Biochemist: Which surface of the target does this binder cover?

Structural biologist: A helix and a neighbouring loop, where hydrophobic side chains lie among charged ones. The target is the tetrahydrofolate dehydrogenase/cyclohydrolase NAD(P)-binding domain protein from Peptoniphilus, and the 77-residue minibinder meets it mainly with helices 3 and 4. All structures and outcomes here are predictions, and none is a measurement.

Biochemist: The target sequence is: MEELIVIYDKEKRDRGRDSYIRAIKKQIPGVRVADVANLPEVRRNKLLVLKPMNDGDYETLKTFLKCNPGRDIEGIGSGKLTITAEAILETIWSERGNDLRGKTVVIINQSDVLGRPLAKELIDLGANVISLNSSYPCIDNLLTMTDIDVLVSASGQGDFEMDRELTRMIDVKIDLSNDLEDPIKITSVPTIEVLKDRLKNE

The starting binder is: MIKARIVLEELIKKAEGKGVKNILSRLLARVEEEDPELEIDDDQVKVMNGFVDIQTARGDSDSESYLDFLLDTVGLN

Structure prediction before any mutation:
């Protein structure tokens, strides 16, 4: 437990990241949290590097973790499915089971830390996956035309809007960017459970 | 692959700050003591340059944390 260091960029404000850090500190005794501008002394610690962060600093730490995969609890450098993506996948399994043939999953995120690895895993489980980013112009048309079993929204935009009546019809909604009303909460319990499991087993 | 010693000597020569020079010189001394012929790949070089940039942008502190990260980067920690 005391072997985890969380590295973030204090100059970048983000409510979701800050809430995640608070949940980590509550659930994982002895965790250290450090600003990237004031890197802690480390030796054998696992590192969790959180966005938002200066792009150059993030890329340096990501490449460092690629060179040091034993420290990479998230998987951003070592090629593991990331913690948040795994937590979302496990939530989908809990709601719909692990046979997703005939199911349609819409993902509004295409990042290397979430949307891309999640989409790949869902495809491997037989799902139809619609991968979008926040620049998609007419989401309500898609919501109208398509029978959607799971909606994952992590747009990264504070003002990405979807019609409430259309999204209300979707039974499984997972939201990491405050895009939806009434989503399944993912950022506290499922992500912390994945993180704790990785710390035990690594 | 390139010798870590060569990369370090160039970085020390180019460094403008005493903190960066101190950390890099201590790393070079460690390389010379443990494996003077140590070679590193492009990713390791990229990380070394990245940590120099972080240290420089953050006031040229010679915190031990930079040495810890650099030792891990070259496989000597």
């Amino acid at each position: 437990m005391e072997e985890l260091i969380v590295i973030y960029d204090k100059e970048k404000r983000d409510r979701g990241r800050d809430s995640y850090i608070r949940a980590i500190k509550k659930q994982i005794p002895g965790v250290r949290v450090a600003d990237v501008a004031n890197l802690p002394e480390v030796r054998r610690n696992k590192l969790l590097v959180l966005k938002p962060m200066n792009d150059g600093d993030y890329e340096t730490l990501k490449t460092f973790l690629k060179c040091n995969p034993g420290r990479d609890i998230e998987g951003i450098g070592s090629g593991k499915l990331t913690i948040t993506a795994e937590a979302i996948l496990e939530t989908i399994w809990s709601e719909r089971g692990n046979d997703l043939r005939g199911k349609t999953v819409v993902i509004i995120n295409q990042s290397d830390v979430l949307g891309r690895p999640l989409a790949k895993e869902l495809i491997d489980l037989g799902a139809n996956v619609i991968s979008l980013n926040s620049s998609y112009p007419c989401i309500d048309n898609l919501l109208t035309m398509t029978d959607i079993d799971v909606l994952v929204s992590a747009s990264g935009q504070g003002d990405f809007e979807m019609d409430r009546e259309l999204t209300r019809m979707i039974d499984v909604k997972i939201d990491l960017s405050n895009d939806l009303e009434d989503p399944i909460k993912i950022t506290s319990v499922p992500t912390i459970e994945v993180l704790k499991d990785r710390l035990k087993n690594e | 692959m390139i010798k870590a010693r060569i990369v370090l000597e160039e970085l020390i020569k180019k460094a403008e700050g005493k903190g960066v020079k101190n950390i890099l010189s201590r790393l070079l001394a460690r390389v010379e003591e443990e494996d003077p012929e140590l070679e590193i790949d492009d990713d390791q070089v990229k990380v070394m340059n990245g940590f120099v940039d972080i240290q420089t942008a953050r006031g040229d502190s010679d915190s031990e944390s930079y040495l810890d990260f650099l030792l891990d980067t070259v496989g000597l920690n």

What happens on swapping binder phenylalanine 51 to tyrosine and glutamate 64 to aspartate?

Structural biologist: Phe51, on helix 3, nestles against target Leu39, Thr60, Leu61 and Phe64, while Glu64, on helix 4, rests on target Glu41. By the score, the mutant is inferior to the starting design, our reference. The tyrosine only grazes target Thr60, and the aspartate has no lasting partner. The added hydroxyl probably suits that greasy patch poorly, though either swap could contribute.

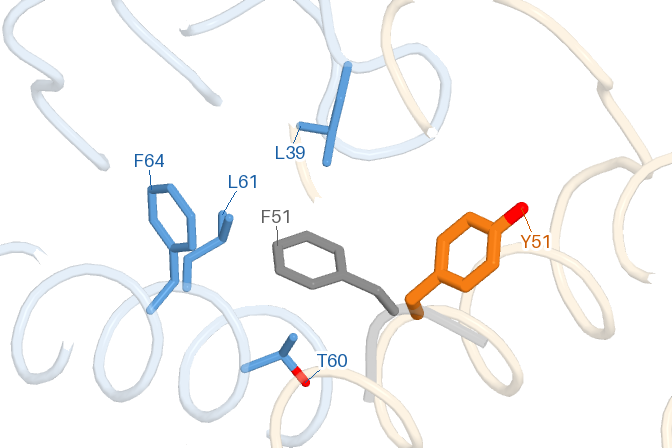
Binder phenylalanine 51 to tyrosine, with the old side chain gray, the new one orange, and target Leu39, Thr60, Leu61 and Phe64 blue. These views use one predicted model apiece and draw its polar contacts as dashes; a bond that most other predictions lack is treated as absent in the text.

Biochemist: How about binder glycine 50 to histidine, with glutamate 64 to asparagine?

Structural biologist: Gly50, on helix 3, just brushes target Thr60, and Glu64 lies against target Glu41. This mutant is far less likely to bind, by the model. It cannot be placed reliably, so I can only infer that a ring is too bulky where glycine approaches the target helix.

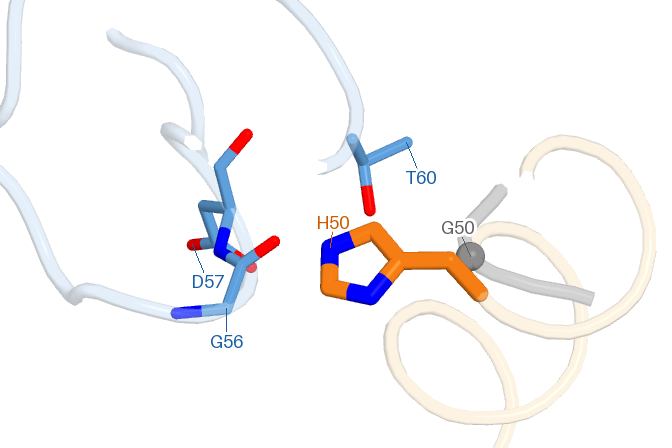
Binder glycine 50 to histidine, overlaid on the reference pose, near target Gly56, Asp57 and Thr60.

Biochemist: And binder serine 63 to valine, with phenylalanine 69 to leucine?

Structural biologist: Ser63, in a loop, skims target Leu39. Phe69, on helix 4, presses against target Leu39, Val42 and Phe64. The pair is inferior by the score. Valine finds no steady contact, and leucine keeps target Val42 and Phe64 but loses Leu39, as does binder Phe51. The smaller side chain may leave the hydrophobic centre underfilled.

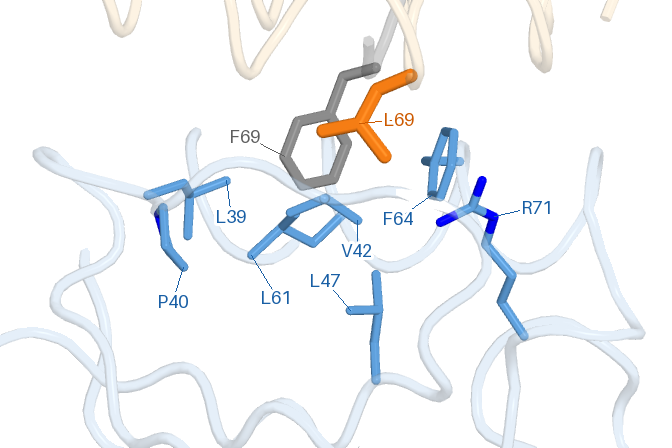
Binder phenylalanine 69 to leucine, among target residues including Leu39, Val42 and Phe64.

Biochemist: What about binder aspartate 43 to leucine and phenylalanine 51 to isoleucine?

Structural biologist: Asp43, on helix 3, touches target Thr63 and forms a salt bridge with target Lys66, while Phe51 occupies the hydrophobic patch. By the model, binding becomes much less likely, and no trustworthy arrangement emerges. Losing a charge pair and an aromatic ring together plausibly unseats helix 3.

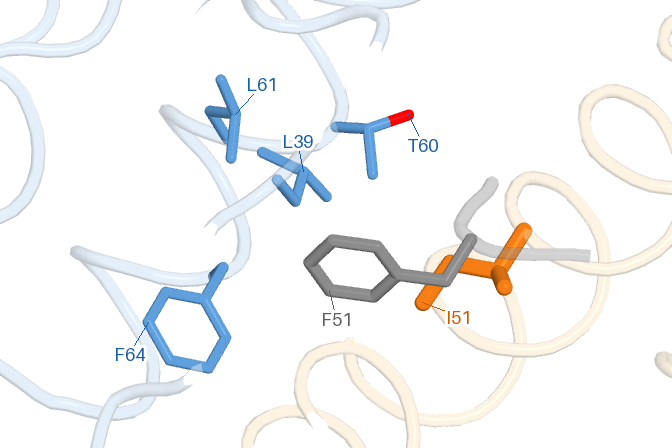
Binder phenylalanine 51 to isoleucine, overlaid on the reference pose, with target Leu39, Thr60, Leu61 and Phe64.

Biochemist: Suppose the binder swaps are valine 47 to alanine and arginine 58 to tyrosine?

Structural biologist: Both sit on helix 3, Val47 against target Thr63 and Phe64, and Arg58 against target Ala37. The score puts this mutant far below the reference. Its placement is uncertain. Alanine may leave a gap, or a rigid ring may fit badly in place of flexible arginine.

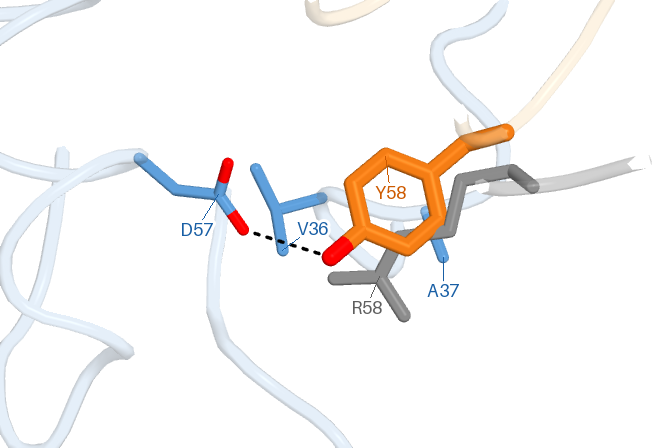
Binder arginine 58 to tyrosine, beside target Val36, Ala37 and Asp57.

Biochemist: What comes of binder glutamate 64 to tyrosine and phenylalanine 69 to isoleucine?

Structural biologist: Glu64 meets target Glu41, and Phe69 spans target Leu39, Val42 and Phe64. The model makes this mutant less likely to bind. Tyrosine has no stable contact, while isoleucine retains those hydrophobic partners. Elsewhere, binder Phe51 loses target Leu39, although binder Ile54 and Arg58 gain contacts. A branched side chain might disturb the central packing, but the contacts give no clear explanation.

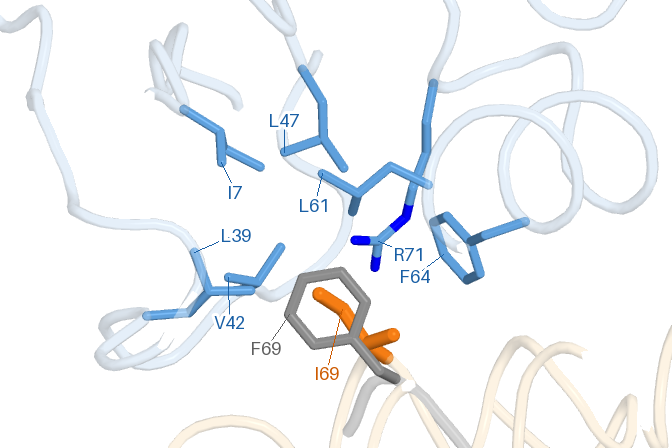
Binder phenylalanine 69 to isoleucine, with surrounding target residues including Leu39, Val42, Leu47 and Phe64.

Biochemist: How do binder lysine 46 to glutamine and valine 47 to glutamate fare?

Structural biologist: On helix 3, Lys46 pairs with the charge of target Glu59, and Val47 leans on target Thr63 and Phe64. The result is greatly inferior by the score, with no dependable docking position. The swaps probably remove a salt bridge while pushing a carboxylate against a nonpolar surface.

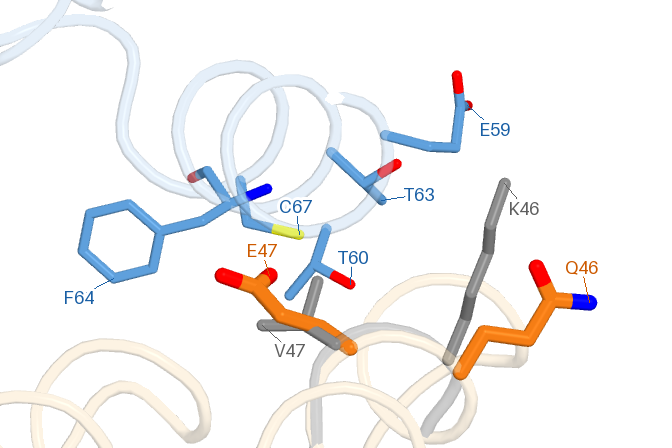
Binder valine 47 to glutamate and lysine 46 to glutamine, overlaid on the reference pose, near target Glu59, Thr63 and Phe64.

Biochemist: And binder serine 65 to methionine, with threonine 73 to isoleucine?

Structural biologist: Both belong to helix 4. Ser65 tucks against target Leu39, Pro40 and Glu41, hydrogen bonding to the Leu39 backbone. Thr73 scarcely reaches target Phe64 and Asn68. Binding is far less likely, by the model. There is no reliable complex to inspect, but methionine may be too long for such a close approach to the loop.

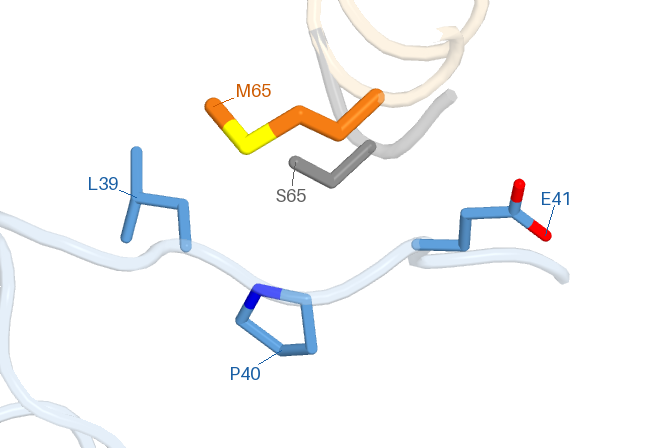
Binder serine 65 to methionine, beside target Leu39, Pro40 and Glu41.

Biochemist: What about binder aspartate 68 to arginine and phenylalanine 69 to histidine?

Structural biologist: Asp68, on helix 4, hydrogen bonds to the backbone of target Val42, close to the like charge of target Glu41. Phe69 lies in the hydrophobic centre. By the score, this mutant is inferior. Arginine loses the hydrogen bond and approaches another like charge, target Arg43, while histidine retains only target Leu39. Both repulsion and the more polar ring could be costly.

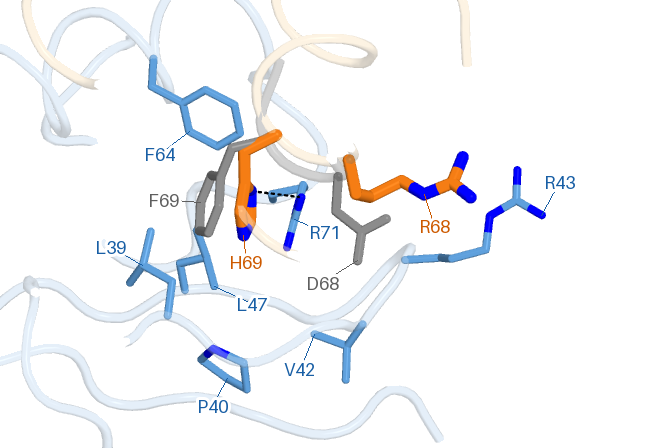
Binder phenylalanine 69 to histidine and aspartate 68 to arginine, near target Leu39, Val42, Arg43 and Phe64.

Biochemist: What follows from binder arginine 58 to lysine and serine 65 to alanine?

Structural biologist: Arg58 touches target Ala37, and Ser65 hydrogen bonds to the target loop at Leu39. This mutant is more likely to bind, by the model, and becomes the reference with both swaps. Lysine still meets target Ala37. Alanine gives up the hydrogen bond but stays against target Leu39, Pro40 and Glu41. Small size may matter more there than a hydroxyl, though neither swap can take sole credit.

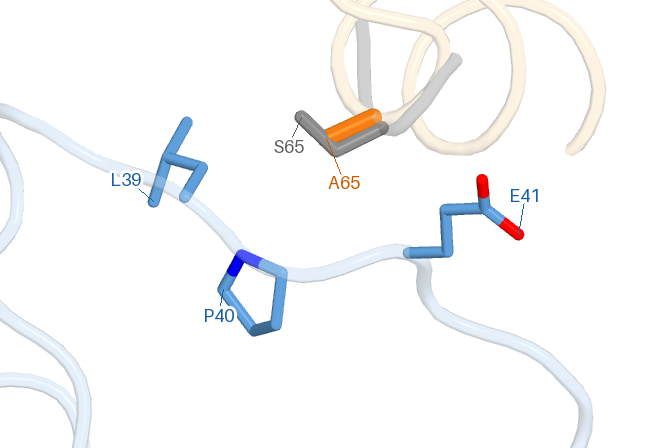
Binder serine 65 to alanine, beside target Leu39, Pro40 and Glu41.

Biochemist: From there, how about binder glutamine 44 to asparagine and phenylalanine 51 to leucine?

Structural biologist: Gln44, on helix 3, lightly contacts target Cys67, and Phe51 bridges the target's helix and loop. The mutant scores as inferior to the new reference. Asparagine settles against target Cys67, but leucine holds only target Thr60. Binder Lys46 loses its salt bridge, and helix 4 loses some loop contacts. Leucine apparently cannot replace the broad phenyl ring.

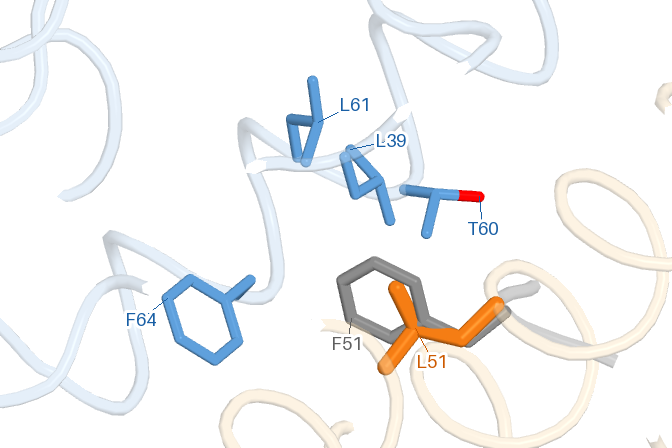
Binder phenylalanine 51 to leucine, with target Leu39, Thr60, Leu61 and Phe64.

Biochemist: And binder lysine 58 to leucine, with asparagine 77 to histidine?

Structural biologist: Lys58 rests on target Ala37, and the terminal Asn77 now only grazes target Val42. The model rates this mutant much less likely to bind. The binder adopts a different pose, with leucine against target Leu39 and Phe64 and a backbone hydrogen bond to target Arg71. Histidine has no steady partner. An extra hydrophobic side chain may encourage a competing arrangement.

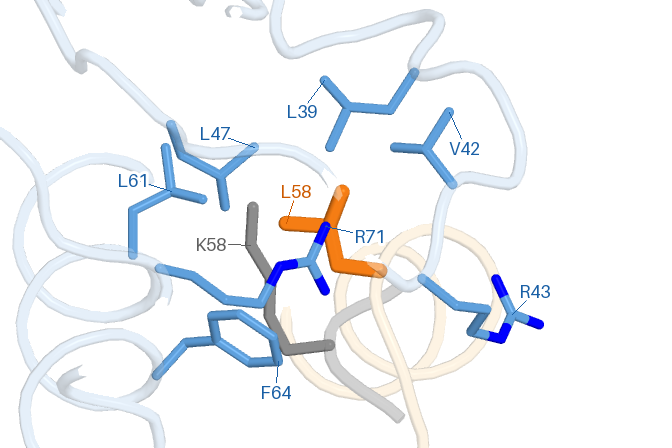
Binder lysine 58 to leucine, with the reference binder overlaid on the mutant's pose, near target Leu39, Phe64 and Arg71.

Biochemist: What happens with binder glutamate 64 to arginine and aspartate 72 to alanine?

Structural biologist: Glu64 sits against target Glu41. Asp72, also on helix 4, touches target Phe64 and makes a salt bridge with target Arg71. The mutant is superior by the score, so both swaps join the reference. Arginine stays against target Glu41, alanine keeps target Phe64 without the bridge, and binder Asp68 gains packing with target Val42. Removing negative charge beside an acid and an aromatic ring plausibly helps, but the contributions cannot be separated.

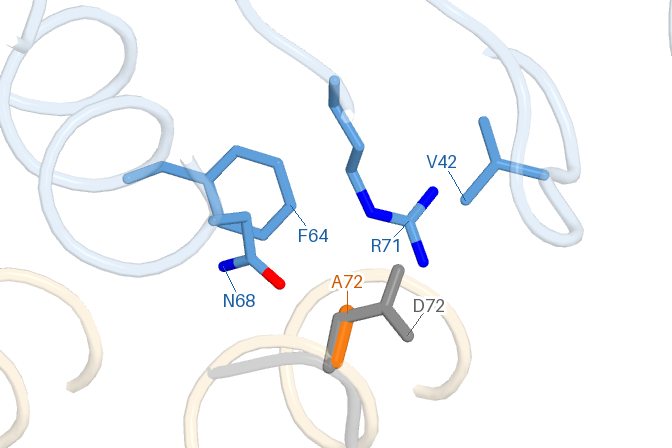
Binder aspartate 72 to alanine, with target Val42, Phe64, Asn68 and Arg71.

Biochemist: How about binder lysine 58 to valine and aspartate 68 to threonine?

Structural biologist: In this reference, Lys58 touches target Ala37 and also forms a salt bridge with target Asp57. Asp68 holds the backbone of target Val42. By the model, the mutant is less likely to bind. Threonine preserves that hydrogen bond, but valine keeps only target Ala37, and binder Ala65 loses target Leu39. The missing salt bridge may outweigh any relief from repulsion near target Glu41.

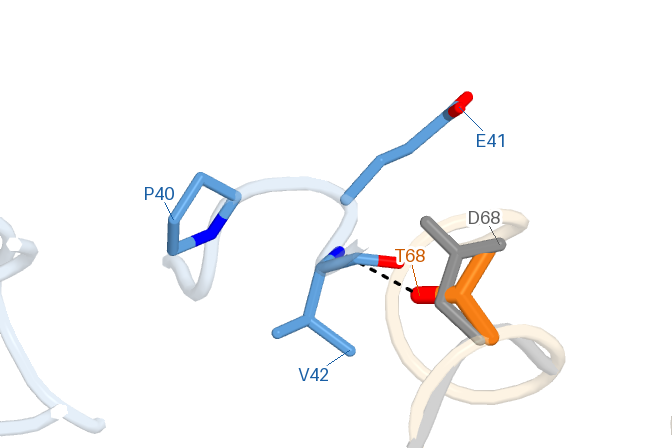
Binder aspartate 68 to threonine, beside target Pro40, Glu41 and Val42.

Biochemist: And binder serine 63 to leucine, with alanine 72 to methionine?

Structural biologist: Ser63 has only a glancing contact with target Leu39, and Ala72 sits on target Phe64. This pair is far inferior by the score. Leucine makes no lasting contact, while methionine reaches target Val42, Phe64 and Arg71. Meanwhile binder Arg64 and Ala65 lose loop contacts, and binder Asp68 loses its hydrogen bond. The longer side chain may lever helix 4 away from the loop.

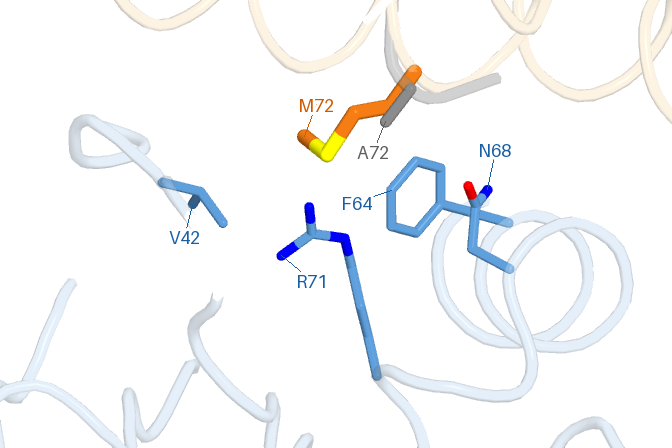
Binder alanine 72 to methionine, with target Val42, Phe64, Asn68 and Arg71.

Biochemist: Which design is best overall?

Structural biologist: The binder combining arginine 58 to lysine, glutamate 64 to arginine, serine 65 to alanine and aspartate 72 to alanine. It is far superior to the start by the score, and its interface is predicted with confidence.

Its sequence is: MIKARIVLEELIKKAEGKGVKNILSRLLARVEEEDPELEIDDDQVKVMNGFVDIQTAKGDSDSRAYLDFLLATVGLN

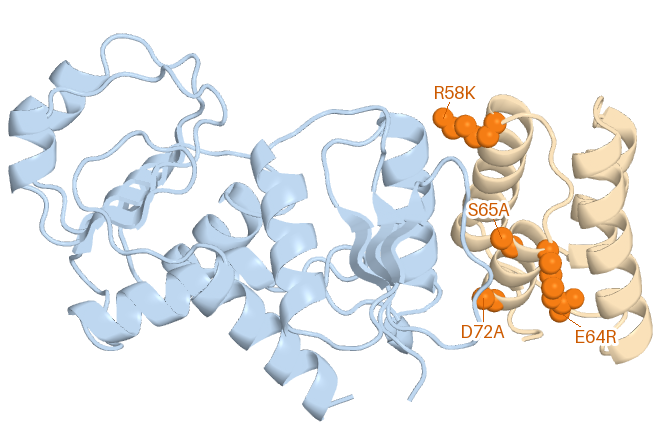
The whole final complex, with the target pale blue, the binder pale orange and the side chains that differ from the start as orange spheres.

Biochemist: So what does this target want from a binder?

Structural biologist: The swaps come in pairs, so lessons about single positions are inferences. The predictions favor a hydrophobic centre of binder Val47, Phe51 and Phe69, covering the patch around target Leu39 and Phe64. Along helix 3, they favor complementary charges, with binder Asp43, Lys46 and Lys58 facing target Lys66, Glu59 and Asp57, respectively. On helix 4, they favor small alanines at 65 and 72, arginine at 64 beside target Glu41, and Asp68 hydrogen bonding to the backbone of target Val42.

They argue against replacing either central binder phenylalanine, adding bulk at binder positions 50, 65 or 72, shrinking or charging position 47, and removing the positive charge at 58. Extra contacts from one side chain seem a poor trade when its neighbours lose theirs.